# Mutating a nanobody against ribosomal protein uL23

Target, the large ribosomal subunit protein uL23 from Phycisphaeraceae: MLDATQIIKRPIITEKTTWEAGSRNRYAFEIHKDATKPQVAASIAKLYGVRVESVATMNRKGEAKRNRYGTTTTPTVKRAIVQLHAEDSIDLY

Starting nanobody, a 114-residue VHH: QVQLVETGGGLVQPGGSLRLSCTASGFISSSSPMTWYRQAPGKQRELVAVISKNDTFTNYTDSVRGRFTISRDNTKNMVYLQMNSLKPEDTAVYYCNVFLGDSWGQGTQVTVSS

Modelled complex:
Amino acid sequence: MLDATQIIKRPIITEKTTWEAGSRNRYAFEIHKDATKPQVAASIAKLYGVRVESVATMNRKGEAKRNRYGTTTTPTVKRAIVQLHAEDSIDLY
Amino acid sequence: QVQLVETGGGLVQPGGSLRLSCTASGFISSSSPMTWYRQAPGKQRELVAVISKNDTFTNYTDSVRGRFTISRDNTKNMVYLQMNSLKPEDTAVYYCNVFLGDSWGQGTQVTVSS
Repeated sequence: MLDATQIIKRPIITEKTTWEAGSRNRYAFEIHKDATKPQVAASIAKLYGVRVESVATMNRKGEAKRNRYGTTTTPTVKRAIVQLHAEDSIDLY
Repeated sequence: QVQLVETGGGLVQPGGSLRLSCTASGFISSSSPMTWYRQAPGKQRELVAVISKNDTFTNYTDSVRGRFTISRDNTKNMVYLQMNSLKPEDTAVYYCNVFLGDSWGQGTQVTVSS
């Protein structure tokens, strides 16, 4: 079984995700490829001490890149959007 | 910006103990999970321990479970790593950070050698 620190890999911090965190209490993370919605919810709740209302997950397809030797594709990354209870928040930078 | 200062490292014999300390920037240390990592020569930095924001959850990499204890004092913005029963394999530079942080301190060297 994956540990919480293996499930949650990095925050996704952009202007859009920062706005959504401040205005809608939604937080975006890169997660382990085998992580499930319940595992993500449990991990965030444990690490940050917050109540998670819902989780959406999505796979981001790898990007093709050209080089001198041909085309390579970056790895597929899994993302989660985590909705917190209105009274809770997470500080991400 | 998070500022991180690690102290408490040193040279110790196998079976010995050390207590590492980490000073982190104010609010951020009290509002985030905190971690210890280590990096041995020629290896990638690896997670050692994590403690949750409110210290109700801790976890450890398997090689240190039962020997190391992570703790925090949010009133002092301090995170600690108590290392007992040290082995030569624990020799590394130890770093603290906020969970998923990308700013690093200088680290503190721990050397376990007879």

The site on the target took in its N-terminal stretch from Asp3 to Pro11, the helix end Lys46 to Tyr48, and the C-terminal loop from Ser89 to Tyr93. Numbering runs sequentially along each chain rather than following an antibody scheme, and all mutations are in the nanobody. Every structure and outcome here is a model's prediction, with no experiment behind it.

## Ser31Asn/Ser32Leu

Both CDR1 serines only grazed the target's Asp91. With them replaced, the variant was a poorer predicted binder than the start. It could not be placed reliably, so no contacts explained the loss.

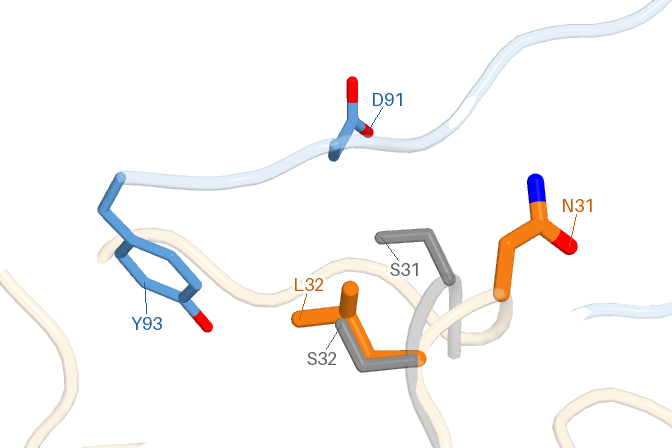
Ser31Asn/Ser32Leu near target Asp91 and Tyr93, with old side chains gray, new ones orange and target residues blue. The close-ups each come from a single predicted structure, whose polar contacts are dashed; the text counts only contacts that most of the models share.

## Ser31Ile/Ser52Gly/Asn59Asp/Phe99Leu

Ser31 brushed the target's Asp91, Ser52 lay against its Leu47, Asn59 hydrogen-bonded to its Asp3, and Phe99 covered its Thr5, Ile8 and Leu47. This variant came out behind the start in the prediction, with an uncertain pose. Asp59 may have repelled the target's aspartate, and leucine would cover less of the hydrophobic patch than phenylalanine.

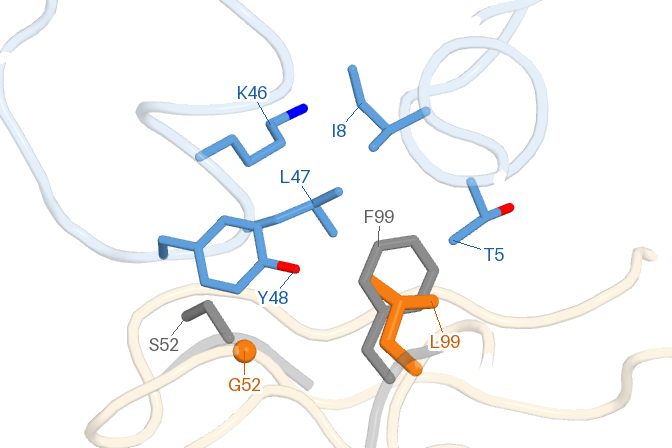
Phe99Leu and Ser52Gly with target Thr5, Ile8 and Leu47.

## Ile28Met

Ile28 in CDR1 rested on the target's Tyr93. Predicted binding was about level with the start, which remained the best design so far. Methionine made no lasting contact, suggesting that the isoleucine's contact had contributed little.

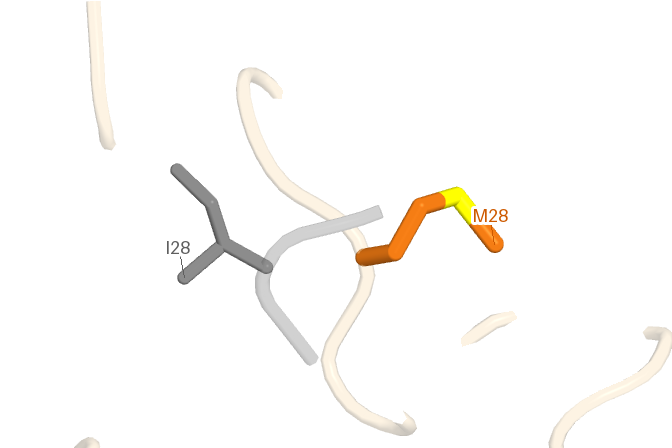
Ile28Met, with no target residue near enough to draw.

## Ser32Gly/Ser52Leu

Ser32 sat at the edge of the target's Asp91, and Ser52 in CDR2 leaned on its Leu47. The pair gave a poorer predicted binder whose position was unresolved. Glycine might have loosened CDR1, or leucine crowded the target helix.

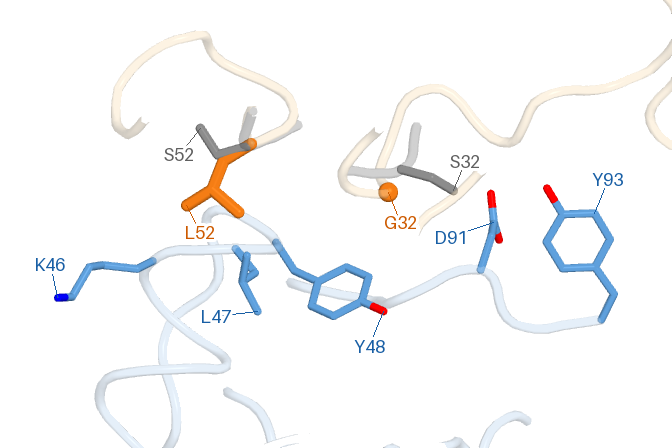
Ser32Gly/Ser52Leu near target Leu47, Tyr48 and Asp91.

## Pro33Leu/Phe57Gln

Pro33 nestled against the target's Leu47 and Tyr48, while Phe57 lay over its Lys46 and Leu47. In the prediction this variant fell behind the start. No dependable complex emerged, plausibly because two rings around the target's Leu47 had given way to flexible side chains.

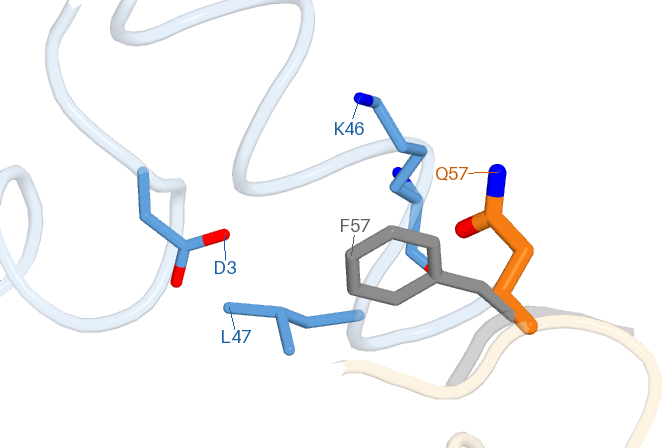
Phe57Gln beside target Asp3, Lys46 and Leu47.

## Ile28Phe/Phe57Trp/Phe99Ile/Leu100Ile

Ile28 touched the target's Tyr93, Phe57 its Lys46 and Leu47, Phe99 its Thr5, Ile8 and Leu47, and Leu100 its strand from Lys9 to Pro11. The result was a poorer predicted binder with no trustworthy pose. All four replacements were hydrophobic, so shape may have mattered as well as greasiness.

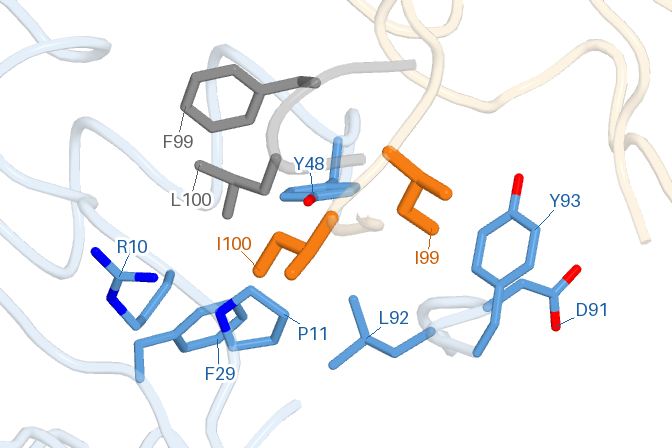
Phe99Ile and Leu100Ile with target Arg10, Pro11, Tyr48 and Leu92.

## Phe57Tyr/Phe99Ala

Phe57 and Phe99 both met the target's Leu47, with Phe57 also reaching its Lys46 and Phe99 its Thr5 and Ile8. This variant came out behind in the prediction and lacked a settled position. Tyrosine only adds a hydroxyl, whereas alanine removes a whole ring, making Phe99Ala the likelier cause.

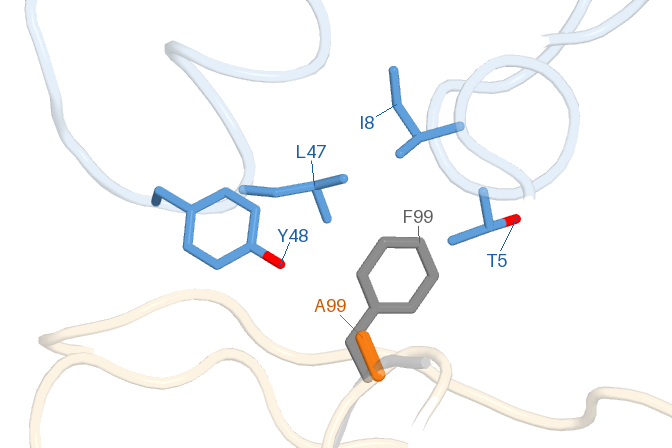
Phe99Ala facing target Thr5, Ile8 and Leu47.

## Ser30Arg/Ser31Asn/Leu100Gly/Gly101Phe

In CDR1, Ser30 had no regular partner and Ser31 skimmed the target's Asp91. In CDR3, Leu100 lay along the target's Lys9, Arg10 and Pro11, while Gly101 made no stable contact. The variant was a better predicted binder than the start and became the best design so far.

The pose shifted. Asn31 hydrogen-bonded to the target backbone at Ser89 and Asp91 and pressed against Ile90 there. The nanobody's Ser29 also bonded to the Asp91 backbone, and its Phe27 met the target's Tyr93. Only light contacts came from Arg30 (target Asp91), Gly100 (target Lys9 to Pro11) and Phe101 (target Ile13 and Leu92).

In CDR2, Ser52 lost its packing, and Lys53 lost both its backbone bond to the target's Leu47 and its packing on Tyr48. A firmer hold on the C-terminal loop probably outweighed this, though no single mutation could be credited.

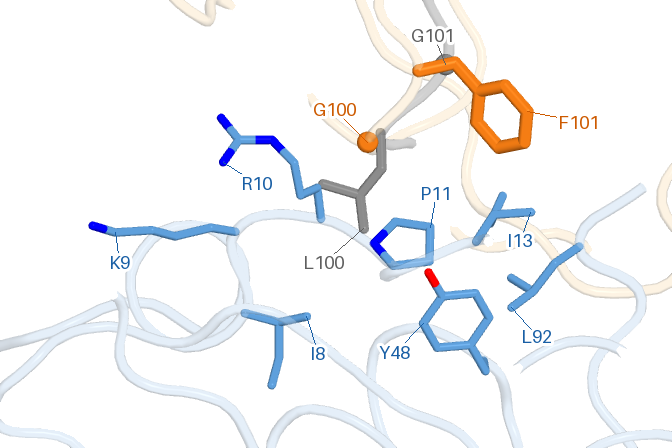
Leu100Gly and Gly101Phe near target Lys9 to Pro11, Ile13 and Leu92.

## Ser29Asp/Arg30Trp/Ser32Leu/Pro33Val

Ser29 bonded to the target's Asp91 backbone, and Arg30 brushed the same residue. Ser32 grazed the target's Tyr48, Asp91 and Leu92, and Pro33 sat on its Leu47 and Tyr48. The prediction put this variant far behind the best design so far, with no credible pose. Adding an acid and removing a base near the target's Asp91 may have hurt, as may losing the rigid proline.

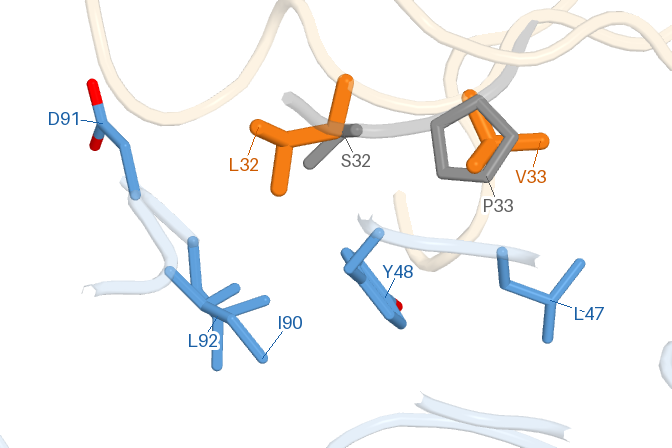
Ser32Leu and Pro33Val beside target Leu47, Tyr48 and Leu92.

## Phe27Leu/Ser32Tyr/Ser52Arg/Phe99Tyr

Phe27 lay against the target's Tyr93, and Phe99 against its Thr5, Ile8 and Leu47. Ser32 lightly touched its Tyr48, Asp91 and Leu92, and Ser52 its Lys46 and Leu47. This was a much poorer predicted binder that could not be positioned with confidence. Large residues in place of two serines may not have fitted, and Arg52 could have been repelled by the target's Lys46.

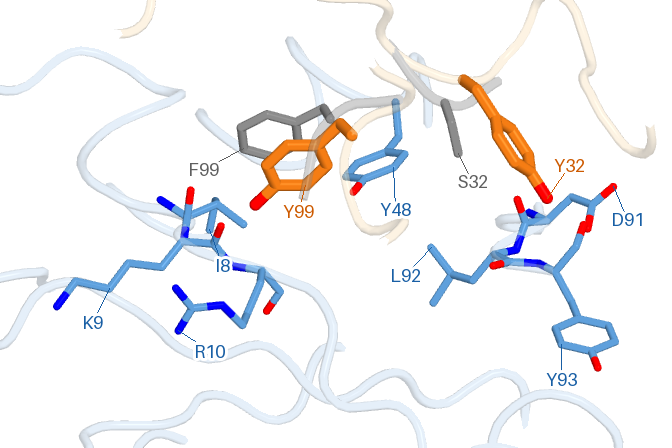
Ser32Tyr and Phe99Tyr with target Ile8, Tyr48 and Leu92.

## Phe101Ile

Phe101 just reached the target's Ile13 and Leu92. Changing it alone left the variant behind in the prediction. Isoleucine kept no steady contact, so the ring's longer reach seemed useful even for so light a touch.

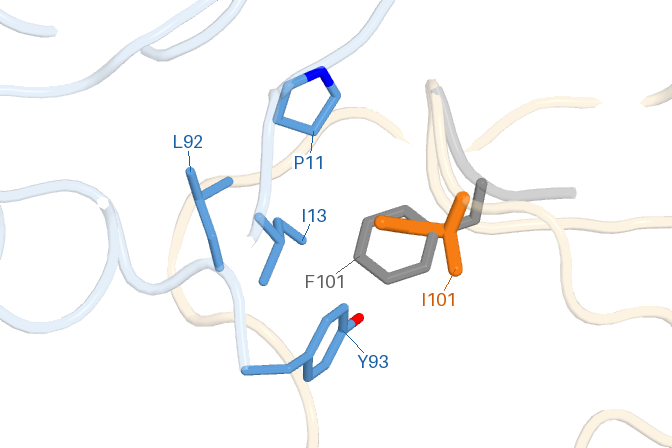
Phe101Ile near target Pro11, Ile13 and Leu92.

## Arg30Lys/Ser52His

Arg30 was in marginal contact with the target's Asp91, as was Ser52 with its Lys46 and Leu47. A far poorer predicted binder resulted, and its pose was unreliable. Lysine preserved the charge, so the cause may have been the missing guanidinium group or the bulk of histidine against the helix.

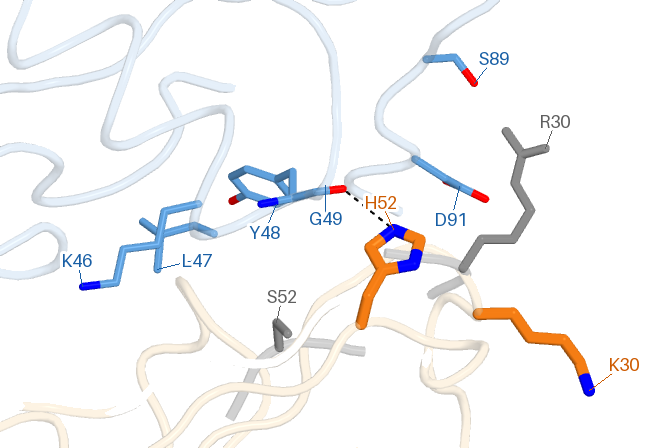
Arg30Lys/Ser52His with target Lys46, Leu47 and Asp91.

## Phe27Arg/Asn59Leu/Phe99Leu/Gly100Pro

Phe27 rested on the target's Tyr93, Asn59 bonded to its Asp3, Phe99 covered its Thr5, Ile8 and Leu47, and Gly100 skimmed its Lys9 to Pro11. The variant came out well behind in the prediction, without a convincing complex. A leucine side chain cannot hydrogen-bond, two aromatic rings were gone, and proline may have distorted CDR3.

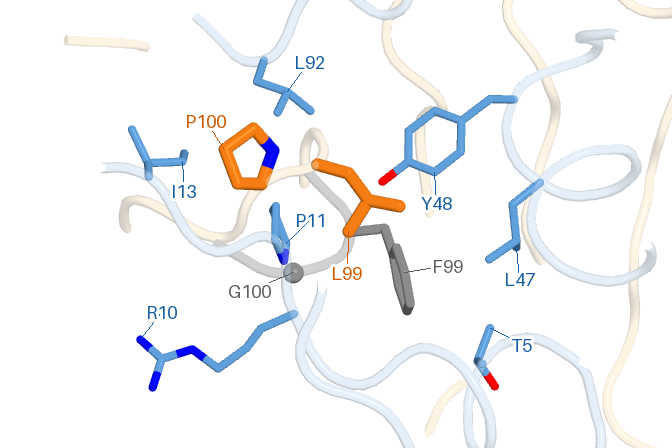
Phe99Leu and Gly100Pro near target Thr5, Pro11 and Leu47.

## Pro33Leu/Val50Tyr/Asn59Tyr/Phe99Glu

Pro33 contacted the target's Leu47 and Tyr48, Val50 its Thr5, Asn59 its Asp3, and Phe99 its Thr5, Ile8 and Leu47. Together the mutations made a much poorer predicted binder with no clear placement. Putting glutamate on a largely nonpolar patch was probably costly, and two tyrosines may have crowded the target's N-terminus.

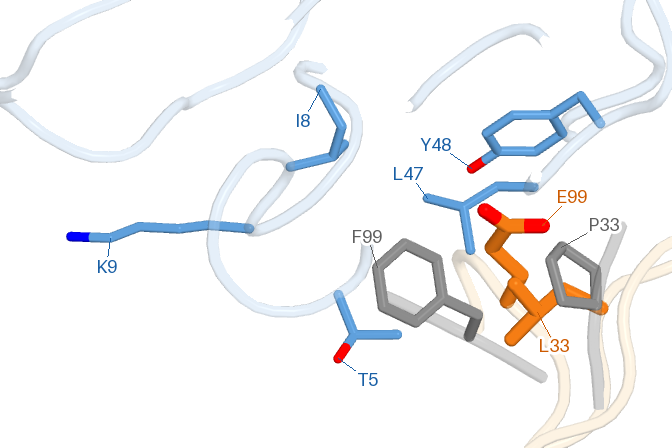
Pro33Leu and Phe99Glu facing target Ile8, Leu47 and Tyr48.

## Ser32Leu/Phe57Tyr

Ser32 hardly engaged the target's Tyr48, Asp91 and Leu92, while Phe57 lay on its Lys46 and Leu47. This variant came out ahead in the prediction and took over as the best design so far.

Leu32 packed against the target's Tyr48 and Leu92. Tyr57 kept the old ring contacts, reached the target's Ala4 and hydrogen-bonded to its Asp3. Ser52 regained its packing on the target's Leu47, while Ser29 and Asn31 lost their bonds to the target backbone. Added nonpolar burial and the new hydroxyl plausibly made up for that. Both mutations had appeared in losing variants, so their effects seemed to depend on the rest of the design.

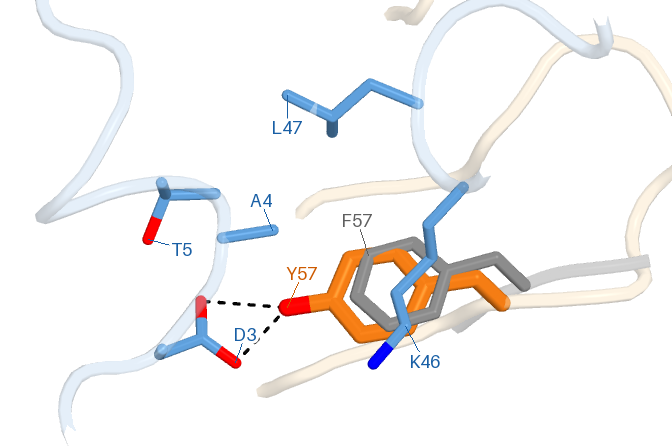
Phe57Tyr with target Asp3, Ala4, Lys46 and Leu47.

## Leu32Pro/Thr58Ile

Leu32 bridged the target's Tyr48 and Leu92, whereas Thr58 in CDR2 had no consistent partner. The variant was a poorer predicted binder than the best design so far. Neither new residue held a contact, although Ile28 met the target's Tyr93 and Ser29 packed on and bonded to its Asp91. Losing the leucine's packing was the likeliest reason.

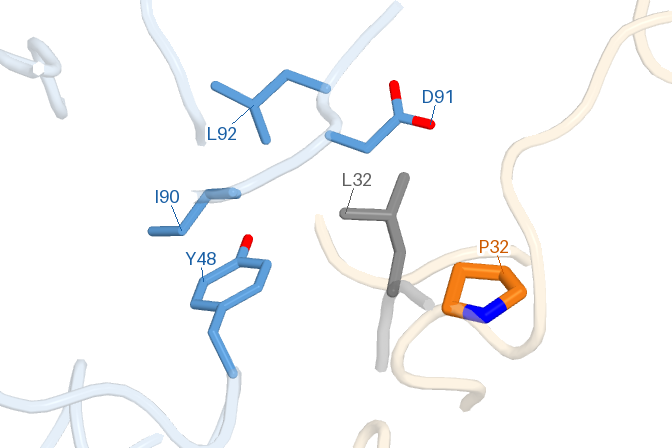
Leu32Pro near target Tyr48, Ile90 and Leu92.

## Lys53Tyr/Asn54Leu

In CDR2, Lys53 only brushed the target's Leu47 and Tyr48, and Asn54 made no regular contact. The prediction placed this variant ahead, making it the best design so far. Neither new side chain engaged the target steadily, so direct contacts did not explain the gain. Asn31 recovered its bonds to the target backbone at Ser89 and Asp91 while Ser52 eased off the target's Leu47, which suggested an indirect effect on how the loops sat.

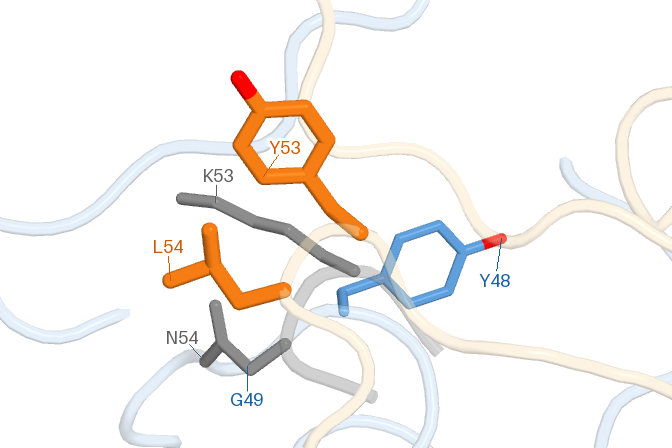
Lys53Tyr/Asn54Leu near target Tyr48 and Gly49.

## Gly100Lys/Phe101Thr

Gly100 skimmed the target's Lys9 to Pro11, and Phe101 by now rested on its Pro11. This was a far poorer predicted binder. Lys100 lay against the target's Lys9, Thr101 found no stable partner, and Leu32 lost the target's Leu92. Like charges probably clashed, and losing the ring may have added to the cost, as with Phe101Ile.

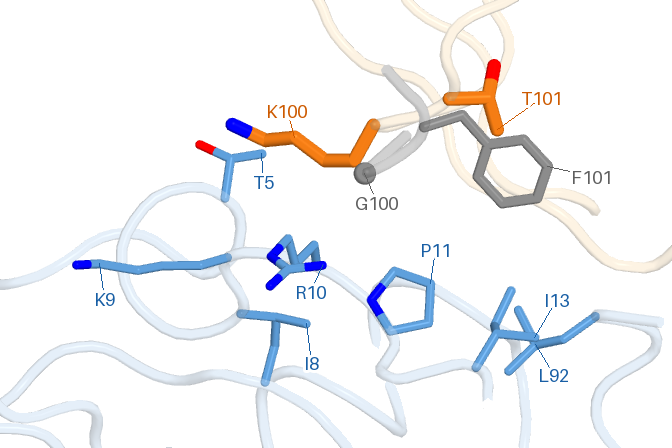
Gly100Lys/Phe101Thr beside target Lys9, Arg10, Pro11 and Leu92.

## Ser52Asn

Ser52 made only glancing contact with the target's Lys46 and Leu47. This single mutation came out ahead in the prediction and was kept. Asn52 hydrogen-bonded to the target's Lys46 backbone and packed against its Leu47. Helix ends often expose backbone carbonyls, and a compact amide probably suited this one. Glycine, leucine, arginine and histidine had appeared here only alongside other mutations, so their own effects remained unknown.

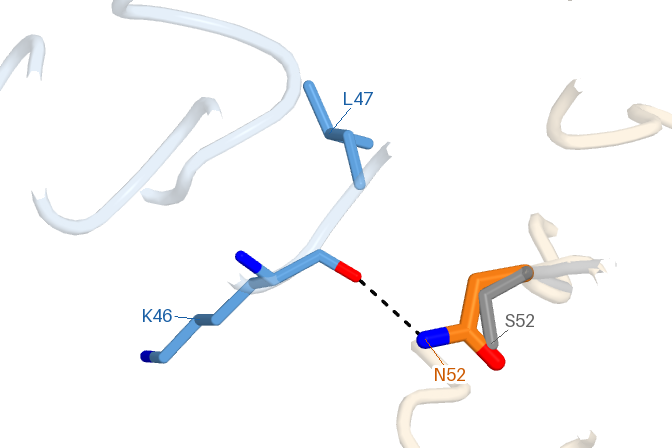
Ser52Asn with target Lys46 and Leu47.

## The final design

The Ser52Asn variant was the best overall, a far better predicted binder than the start with a confidently modelled interface. It carried Ser30Arg/Ser31Asn/Ser32Leu/Ser52Asn/Lys53Tyr/Asn54Leu/Phe57Tyr/Leu100Gly/Gly101Phe.

Final sequence: QVQLVETGGGLVQPGGSLRLSCTASGFISRNLPMTWYRQAPGKQRELVAVINYLDTYTNYTDSVRGRFTISRDNTKNMVYLQMNSLKPEDTAVYYCNVFGFDSWGQGTQVTVSS

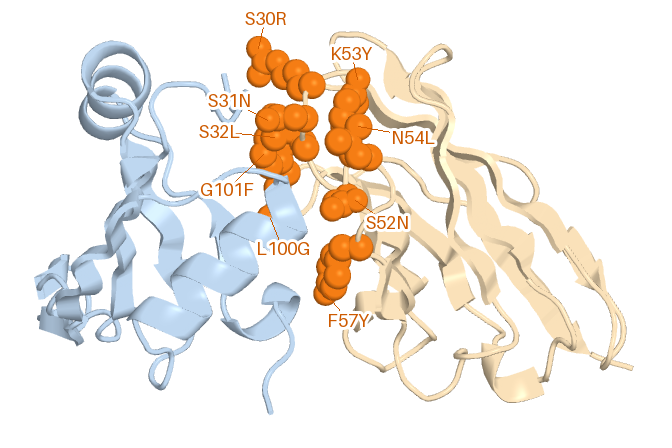
The final complex, with the target pale blue, the nanobody pale orange and mutated side chains as orange spheres.

## What this target wants from a binder

The predictions favored nonpolar cover over the target's Thr5, Ile8, Leu47 and Tyr48. Phe99 spanned the first three, Pro33 sat on the last two, and Leu32 added packing on Tyr48. Val50 and the nanobody's own framework Leu47 met the target's Thr5.

Around that core they favored hydrogen-bond donors. In the final model, Arg30 bonded to the target backbone from Asp91 to Tyr93, Asn31 to the backbone at Ser89 and Asp91, and Asn52 to the backbone at Lys46. Tyr57 and Asn59 both bonded to the target's Asp3. At nanobody position 101, phenylalanine was preferred to isoleucine, although it was not among the final model's main contacts.

The predictions argued against replacing Phe99, Pro33 or Asn59, and against proline at nanobody position 32, bulky residues at 52, or like charges facing the target's Asp3, Lys9 or Asp91. Those warnings all came from variants with several mutations, so they are less secure than the single-mutation preferences for Asn52 and Phe101.